# Fitting a helical minibinder to a SUKH-4 family immunity protein

How does a small protein grip a surface where greasy and charged groups lie side by side? Covering hydrocarbon is usually favorable, but taking water away from a charge is costly unless a partner replaces it. This site, on a SUKH-4 family immunity protein from Streptomycetaceae, poses that problem for a 70-residue minibinder.

Target sequence: MFRFEQRAVARQGVPEQVAQVLMWVGLPREFAPFFWAQAQEGRPIPTLAELAAERGLPPGPDFGGYLVLGNDYGRQLCVQYGTAAVVAVDVENPAEPPRFVNSGVPEFAACLAALARMWHLRHGLNPEQAGRWTTDFQAQLLAVDPAAVHTPESWWAVLVEQLWDGLL

Starting binder: MSRELSDEEKDYFAYHLLYRDAKRKGKSSLREYFGSKETIRKIAARAFELYDEDGMSKDRAVEIAREEFQ

Every structure and every change in binding described here comes from computation, with nothing measured. Each candidate makes one swap in the working design, the best binder so far, and is compared with it.

## Around the target's C-terminal tail

The binder's Tyr15, in helix 1, rests against the target's Gln162 and Leu167. What does Y15L do?

Prediction: The modelled interaction gets much stronger, and this becomes the working design. Leu15 keeps only the Leu167 contact, but the binder's His16 gains a hydrogen bond to target Gln162, its Tyr19 reaches Leu167, and its Lys23 pairs with Glu161. The smaller side chain may let its neighbors settle closer.

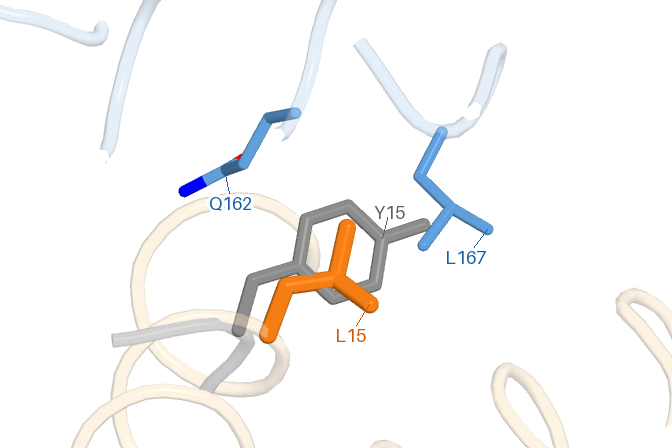
Y15L beside Gln162 and Leu167, with the old side chain gray, the new one orange and target residues blue. Each close-up shows one of several predicted models, with close polar atoms joined by dashes; some don't hold up in repeat predictions, and the text doesn't count them.

One turn along, binder Tyr19 lies against the target's Val158, Glu161, Gln162 and Leu167 and hydrogen-bonds to Asp165. How does a carboxylate fare here, in Y19E?

Prediction: The modelled interaction weakens. Glu19 forms salt bridges with target Arg75 and Arg99 but keeps only Val158 among its old partners. The new charge pairs apparently fail to repay what tyrosine supplies.

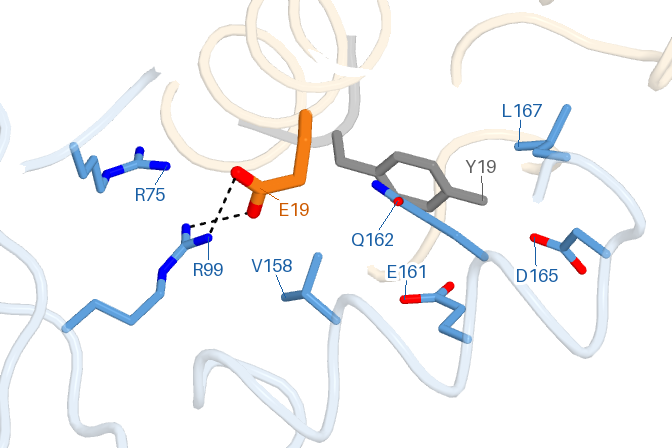
Y19E among target residues including Arg75, Arg99, Val158 and Asp165.

Ile40, in the binder's helix 3, also touches target Leu167. Does removing one carbon with I40V matter?

Prediction: Modelled binding is far weaker, and no reliable arrangement of the complex emerges. Valine may be too short to help enclose Leu167.

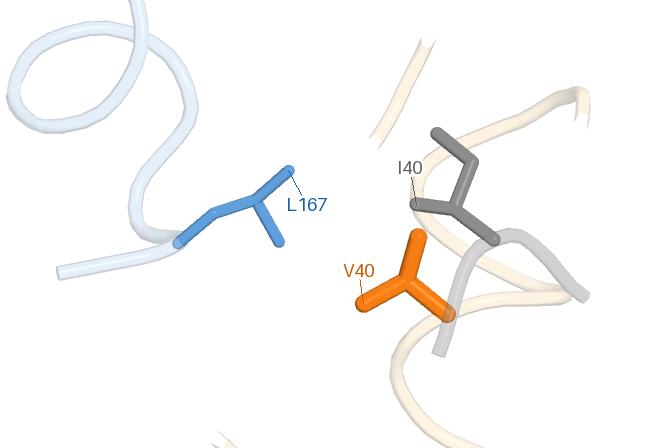
I40V next to the target's Leu167.

## The target's aromatic loops and their polar rim

Binder Phe13, in helix 1, covers the target's Tyr73 and Gly74. What follows from F13L, which keeps the position hydrophobic?

Prediction: The computed interaction becomes much weaker, leaving the binder's placement uncertain. A flat ring plausibly fits this loop in a way that a branched chain cannot.

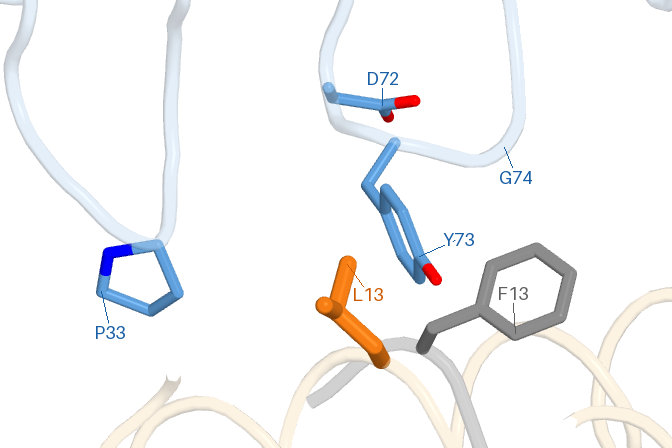
F13L with target Pro33, Asp72, Tyr73 and Gly74.

The binder's Glu9, earlier in that helix, sits against nonpolar target residues: Ala32, Pro33 and Trp36. How does E9I play out?

Prediction: A large weakening of the modelled interaction follows, with no dependable docking to inspect. Nonpolar neighbors alone seem a poor guide to what belongs here.

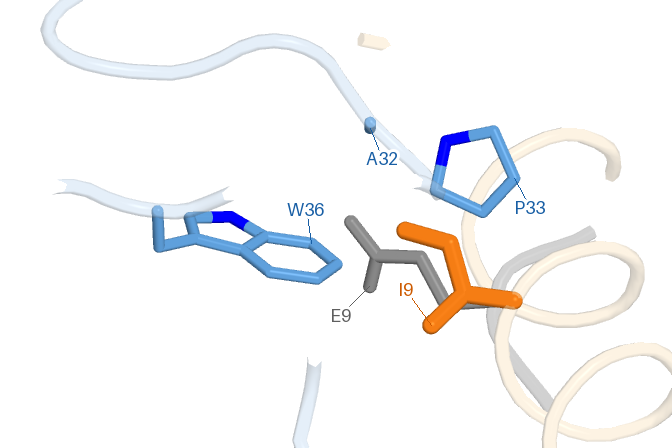
E9I laid onto the earlier design's pose, near target Ala32, Pro33 and Trp36.

In helix 4, binder Lys58 makes a salt bridge with target Asp90. What happens with the neutral amide of K58N?

Prediction: The candidate is predicted to bind far more weakly, and its position on the target is unresolved. Asparagine probably lacks both the reach and the charge to partner Asp90.

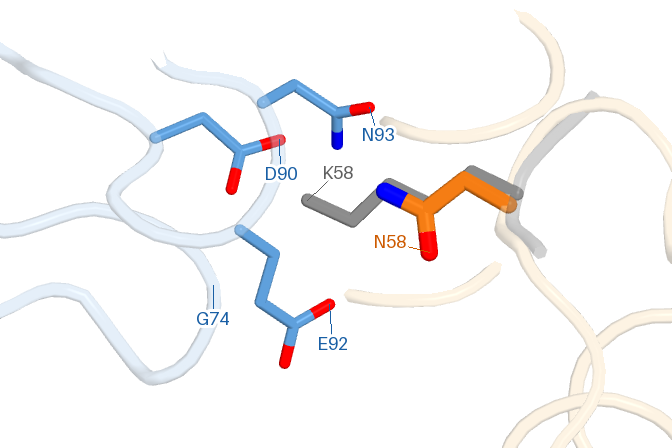
K58N superimposed on the earlier pose, with target Gly74, Asp90, Glu92 and Asn93.

Return to binder Glu9, against the target's Ala32, Pro33 and Trp36. What does small, helix-friendly alanine do in E9A?

Prediction: The modelled interaction gets much weaker. Ala9 touches only Pro33, and farther along the helix, binder Tyr19 trades its hydrogen bond with target Asp165 for one with the Pro152 backbone. Lost packing at one end may shift the whole helix.

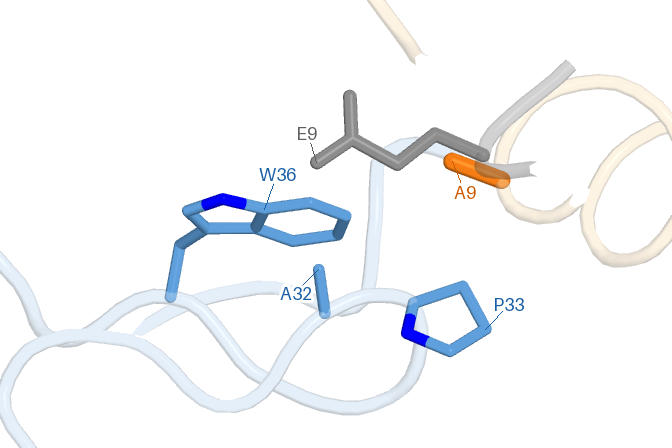
E9A facing the target's Ala32, Pro33 and Trp36.

Binder Tyr12, in helix 1, nestles among target Pro33, Phe34, Gln162 and Leu168. What if Y12F removes its hydroxyl?

Prediction: Computed binding weakens sharply. Phe12 keeps those partners and adds target Asp72, Trp155 and Leu159, while binder His16 switches its hydrogen bond from target Gln162 to Arg99. The contacts do not clearly explain the loss, but they show that touching more residues is no guarantee of a gain.

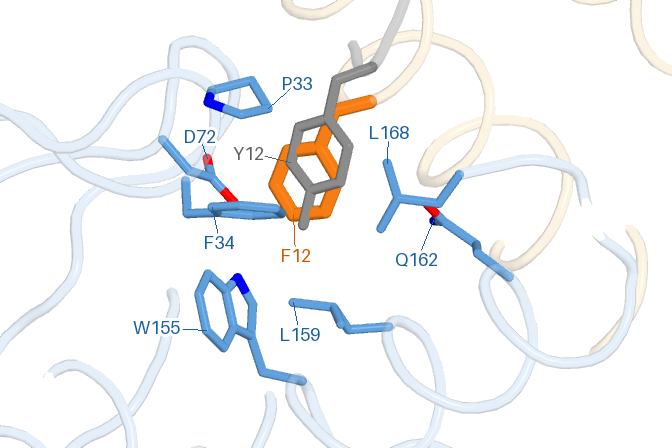
Y12F amid target residues including Pro33, Phe34, Trp155 and Leu168.

## The edges of the interface

Ser36, in the binder's loop before helix 3, has no lasting contact with the target. Can S36D make a difference?

Prediction: The modelled interaction gets stronger, so the swap joins Y15L in the working design. Asp36 also stays clear of the target, so contacts offer no explanation. Aspartate often stabilizes the start of a helix and might do so here.

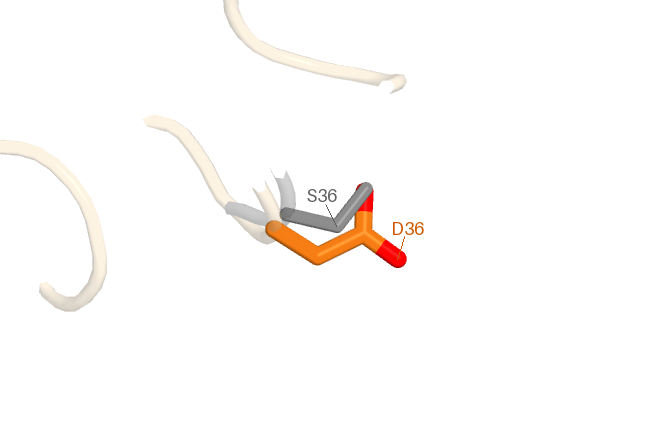
S36D, with no target residue near enough to draw.

Binder Arg24, late in helix 1, forms a salt bridge with target Glu96. What comes of making it nonpolar with R24I?

Prediction: Modelled binding strengthens, and the working design takes on R24I too. Ile24 only grazes Glu96. The binder's Lys23 now touches target Val158, while its His16 and Arg41 lose hydrogen bonds. Helix 1 may seat better, though these mixed changes leave the cause open.

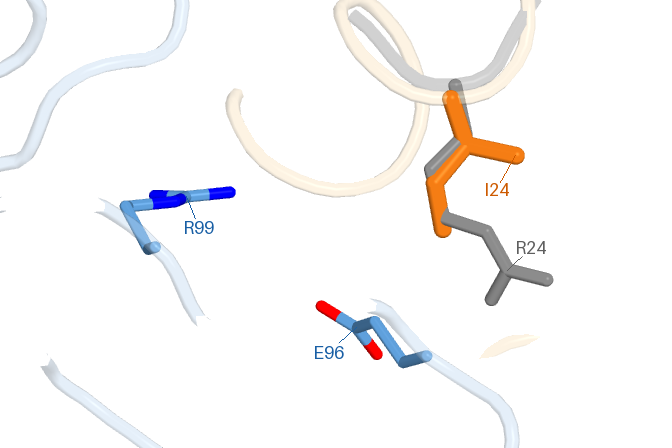
R24I near the target's Glu96 and Arg99.

## The target's Asp165 and its neighbors

Binder Tyr19 still spans target Val158, Glu161, Gln162 and Leu167, with a hydrogen bond to Asp165. How does the bare ring of Y19F compare?

Prediction: The computed interaction is far weaker, with no trustworthy placement of the binder. Since only the hydroxyl is removed, its bond to Asp165 probably matters. Glutamate may have cost less here because it finds other polar partners.

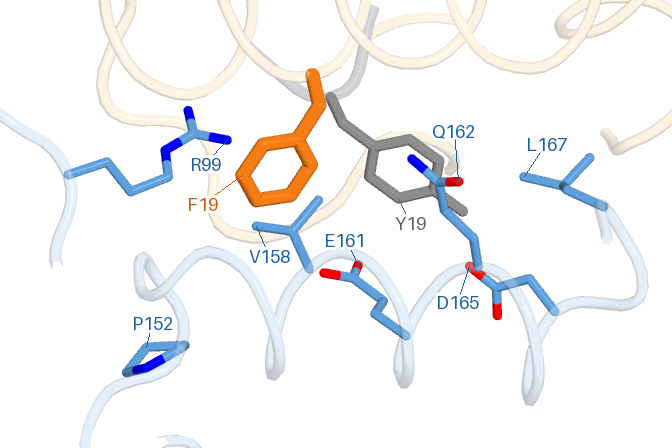
Y19F with target residues including Val158, Glu161, Gln162 and Asp165.

Lys37, in the binder's helix 3, leans on target Leu167. What does reversing its charge with K37E do?

Prediction: The modelled interaction gets weaker. Glu37 still touches Leu167, though binder Lys23 leaves target Val158. A negative charge may be unwelcome near the target's Asp165.

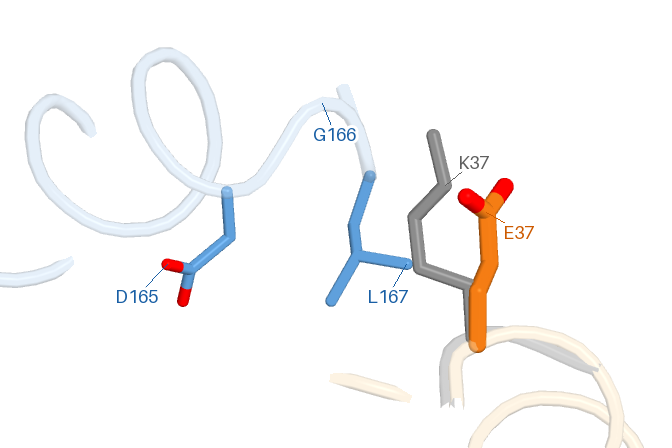
K37E beside target Asp165, Gly166 and Leu167.

## Along the binder's first helix

Binder Tyr12 continues to contact target Pro33, Phe34, Gln162 and Leu168. How does this pocket take the long, charged side chain of Y12R?

Prediction: Much weaker modelled binding results. Arg12 hydrogen-bonds to the target's Pro33 backbone and touches Pro33 and Tyr73, but gives up Phe34, Gln162 and Leu168. Together with Y12F, this suggests that the pocket prefers a ring with a polar tip.

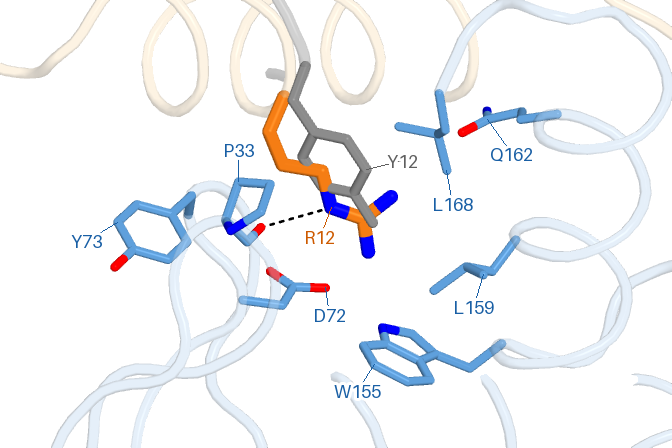
Y12R among target residues including Pro33, Tyr73, Gln162 and Leu168.

In the current working design, Glu9 lies near a like charge, target Glu30, while touching Ala32, Pro33 and Trp36. What does E9I do in this setting?

Prediction: Again the modelled interaction weakens greatly. Ile9 contacts target Trp36 and Tyr73 but leaves Ala32 and Pro33, and binder Arg3 loses its hold on target Trp36 and Asn71. Glutamate's shape may suit this loop well enough to outweigh the repulsion.

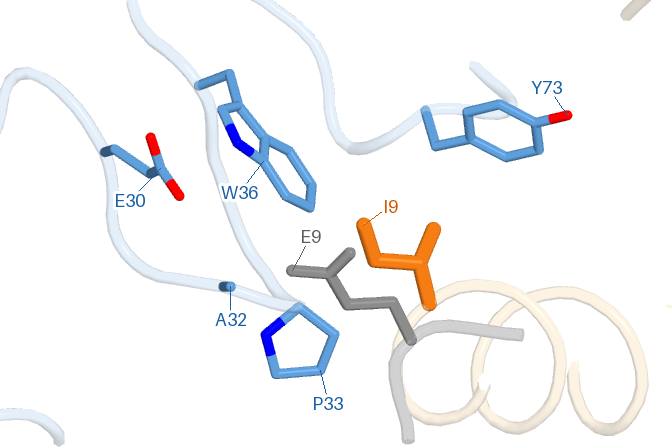
E9I with target Glu30, Ala32, Pro33, Trp36 and Tyr73.

Binder Ile24 just brushes target Glu96. What does a larger hydrophobic group bring, in I24F?

Prediction: Computed binding becomes far weaker. Phe24 finds no consistent target partner, and binder Lys23 loses target Val158. The contacts hardly account for so large a drop, but hydrophobicity alone seems not to be isoleucine's advantage.

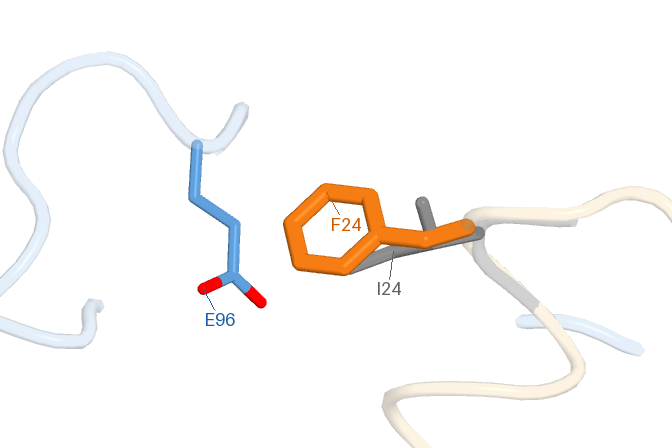
I24F beside the target's Glu96.

## Helix 1 and the contacts that flank it

Binder Lys58 now hydrogen-bonds to the target's Gly74 backbone as well as pairing with Asp90. How does an aromatic ring fare, in K58F?

Prediction: The modelled interaction is much weaker, and the complex has no convincing geometry. The likely reason is that phenylalanine's side chain can make neither polar contact.

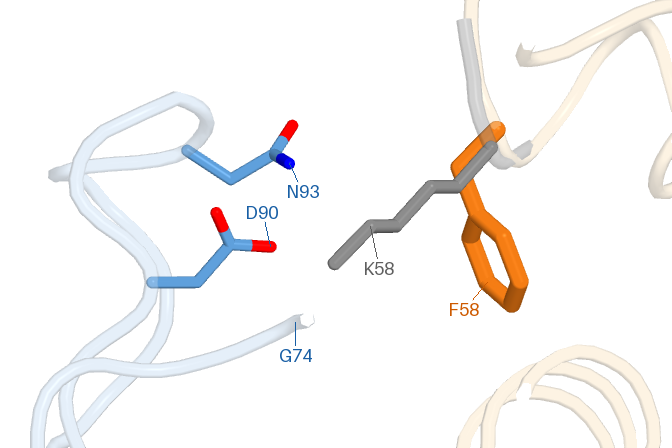
K58F overlaid on the earlier pose, near target Gly74, Asp90 and Asn93.

Consider binder Tyr19 again, bonded to target Asp165 and lying across Val158, Glu161, Gln162 and Leu167. What is the effect of Y19P?

Prediction: Predicted binding weakens steeply, and the binder cannot be placed with confidence. Proline removes the ring and hydroxyl and, lacking a backbone amide hydrogen, probably disrupts helix 1 too.

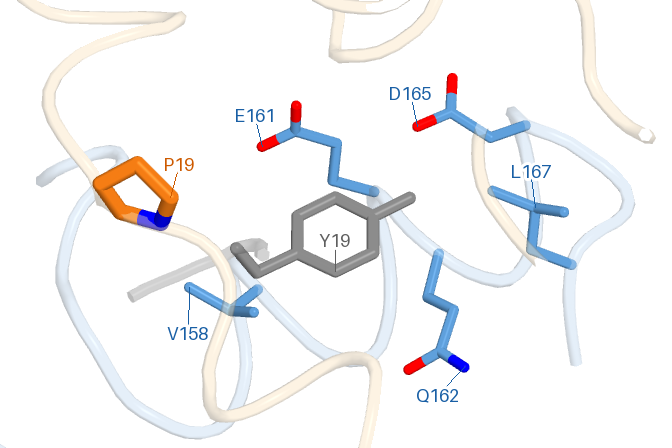
Y19P set onto the earlier pose, with target Val158, Glu161, Gln162, Asp165 and Leu167.

Arg3, in the binder's opening loop, lies against target Trp36 and Tyr73 and hydrogen-bonds to Asn71. What about R3M, which offers a long but uncharged chain?

Prediction: The computed interaction gets far weaker. Met3 makes no persistent contact, and the binder's Tyr19 and Lys23 lose target Leu167 and Val158, respectively. Arginine's flat, hydrogen-bonding head may be what tethers this loop.

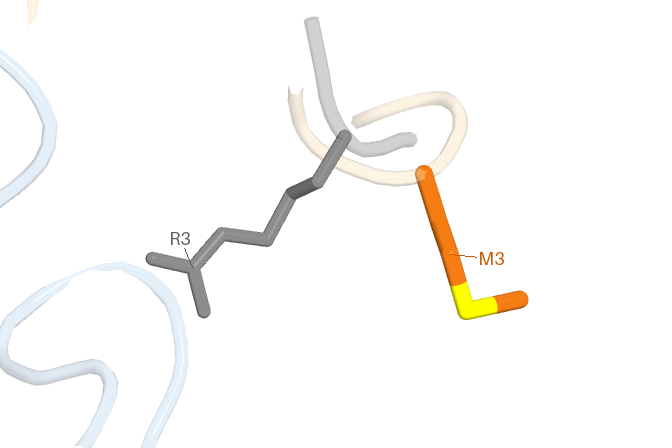
R3M with the old binder laid onto the new pose and no target residue close enough to draw.

Binder Lys58 reaches target Gly74 and Asp90 with an amine on a hydrocarbon stem. What happens when K58L supplies hydrocarbon alone?

Prediction: There is a large weakening of the modelled interaction, and no well-defined complex. As with asparagine and phenylalanine, the missing positive tip is the likely cause.

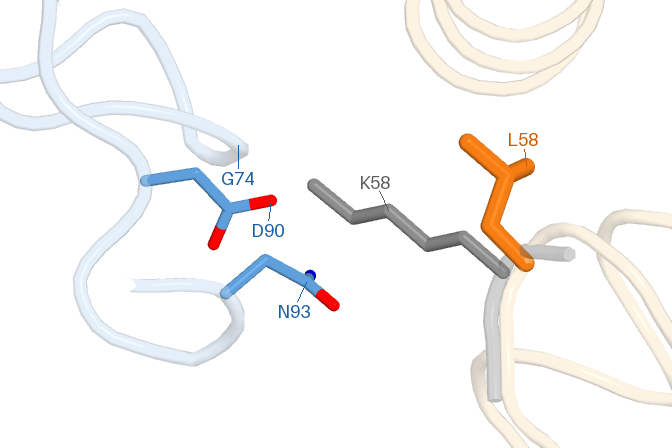
K58L placed on the earlier pose, beside target Gly74, Asp90 and Asn93.

## What this target wants from a binder

The best design overall carries Y15L, S36D and R24I, and its modelled interaction is much stronger than the starting binder's.

Final binder: MSRELSDEEKDYFALHLLYRDAKIKGKSSLREYFGDKETIRKIAARAFELYDEDGMSKDRAVEIAREEFQ

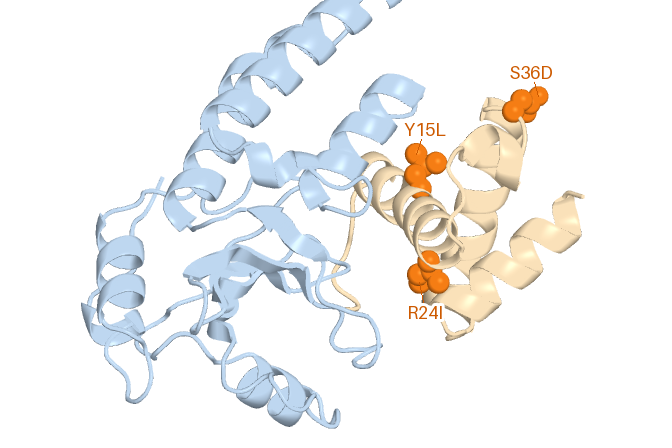
The whole final complex, with the target pale blue, the binder pale orange and side chains that differ from the start as orange spheres.

The predictions favor an interface carried by the binder's helix 1. They prefer phenylalanine at 13 against target Tyr73, and tyrosine, hydroxyl included, at both 12 and 19. Glutamate at 9 does better than either nonpolar replacement. Around the target's Leu167, they favor leucine over tyrosine at binder position 15, the full length of isoleucine at 40, and lysine over glutamate at 37.

On the flanks, they favor long, positive side chains: binder Arg3 against target Trp36 and Asn71, and binder Lys58 against target Asp90. Positions with little direct contact count too, with aspartate preferred at binder position 36 and isoleucine at 24, for less certain reasons.

The predictions argue against trimming the aromatic side chains at 12, 13 and 19, neutralizing 3 or 58, and putting proline at 19 or phenylalanine at 24. They also caution against judging a swap by its new contacts alone, since an added salt bridge can accompany weaker modelled binding and a surrendered one can accompany stronger.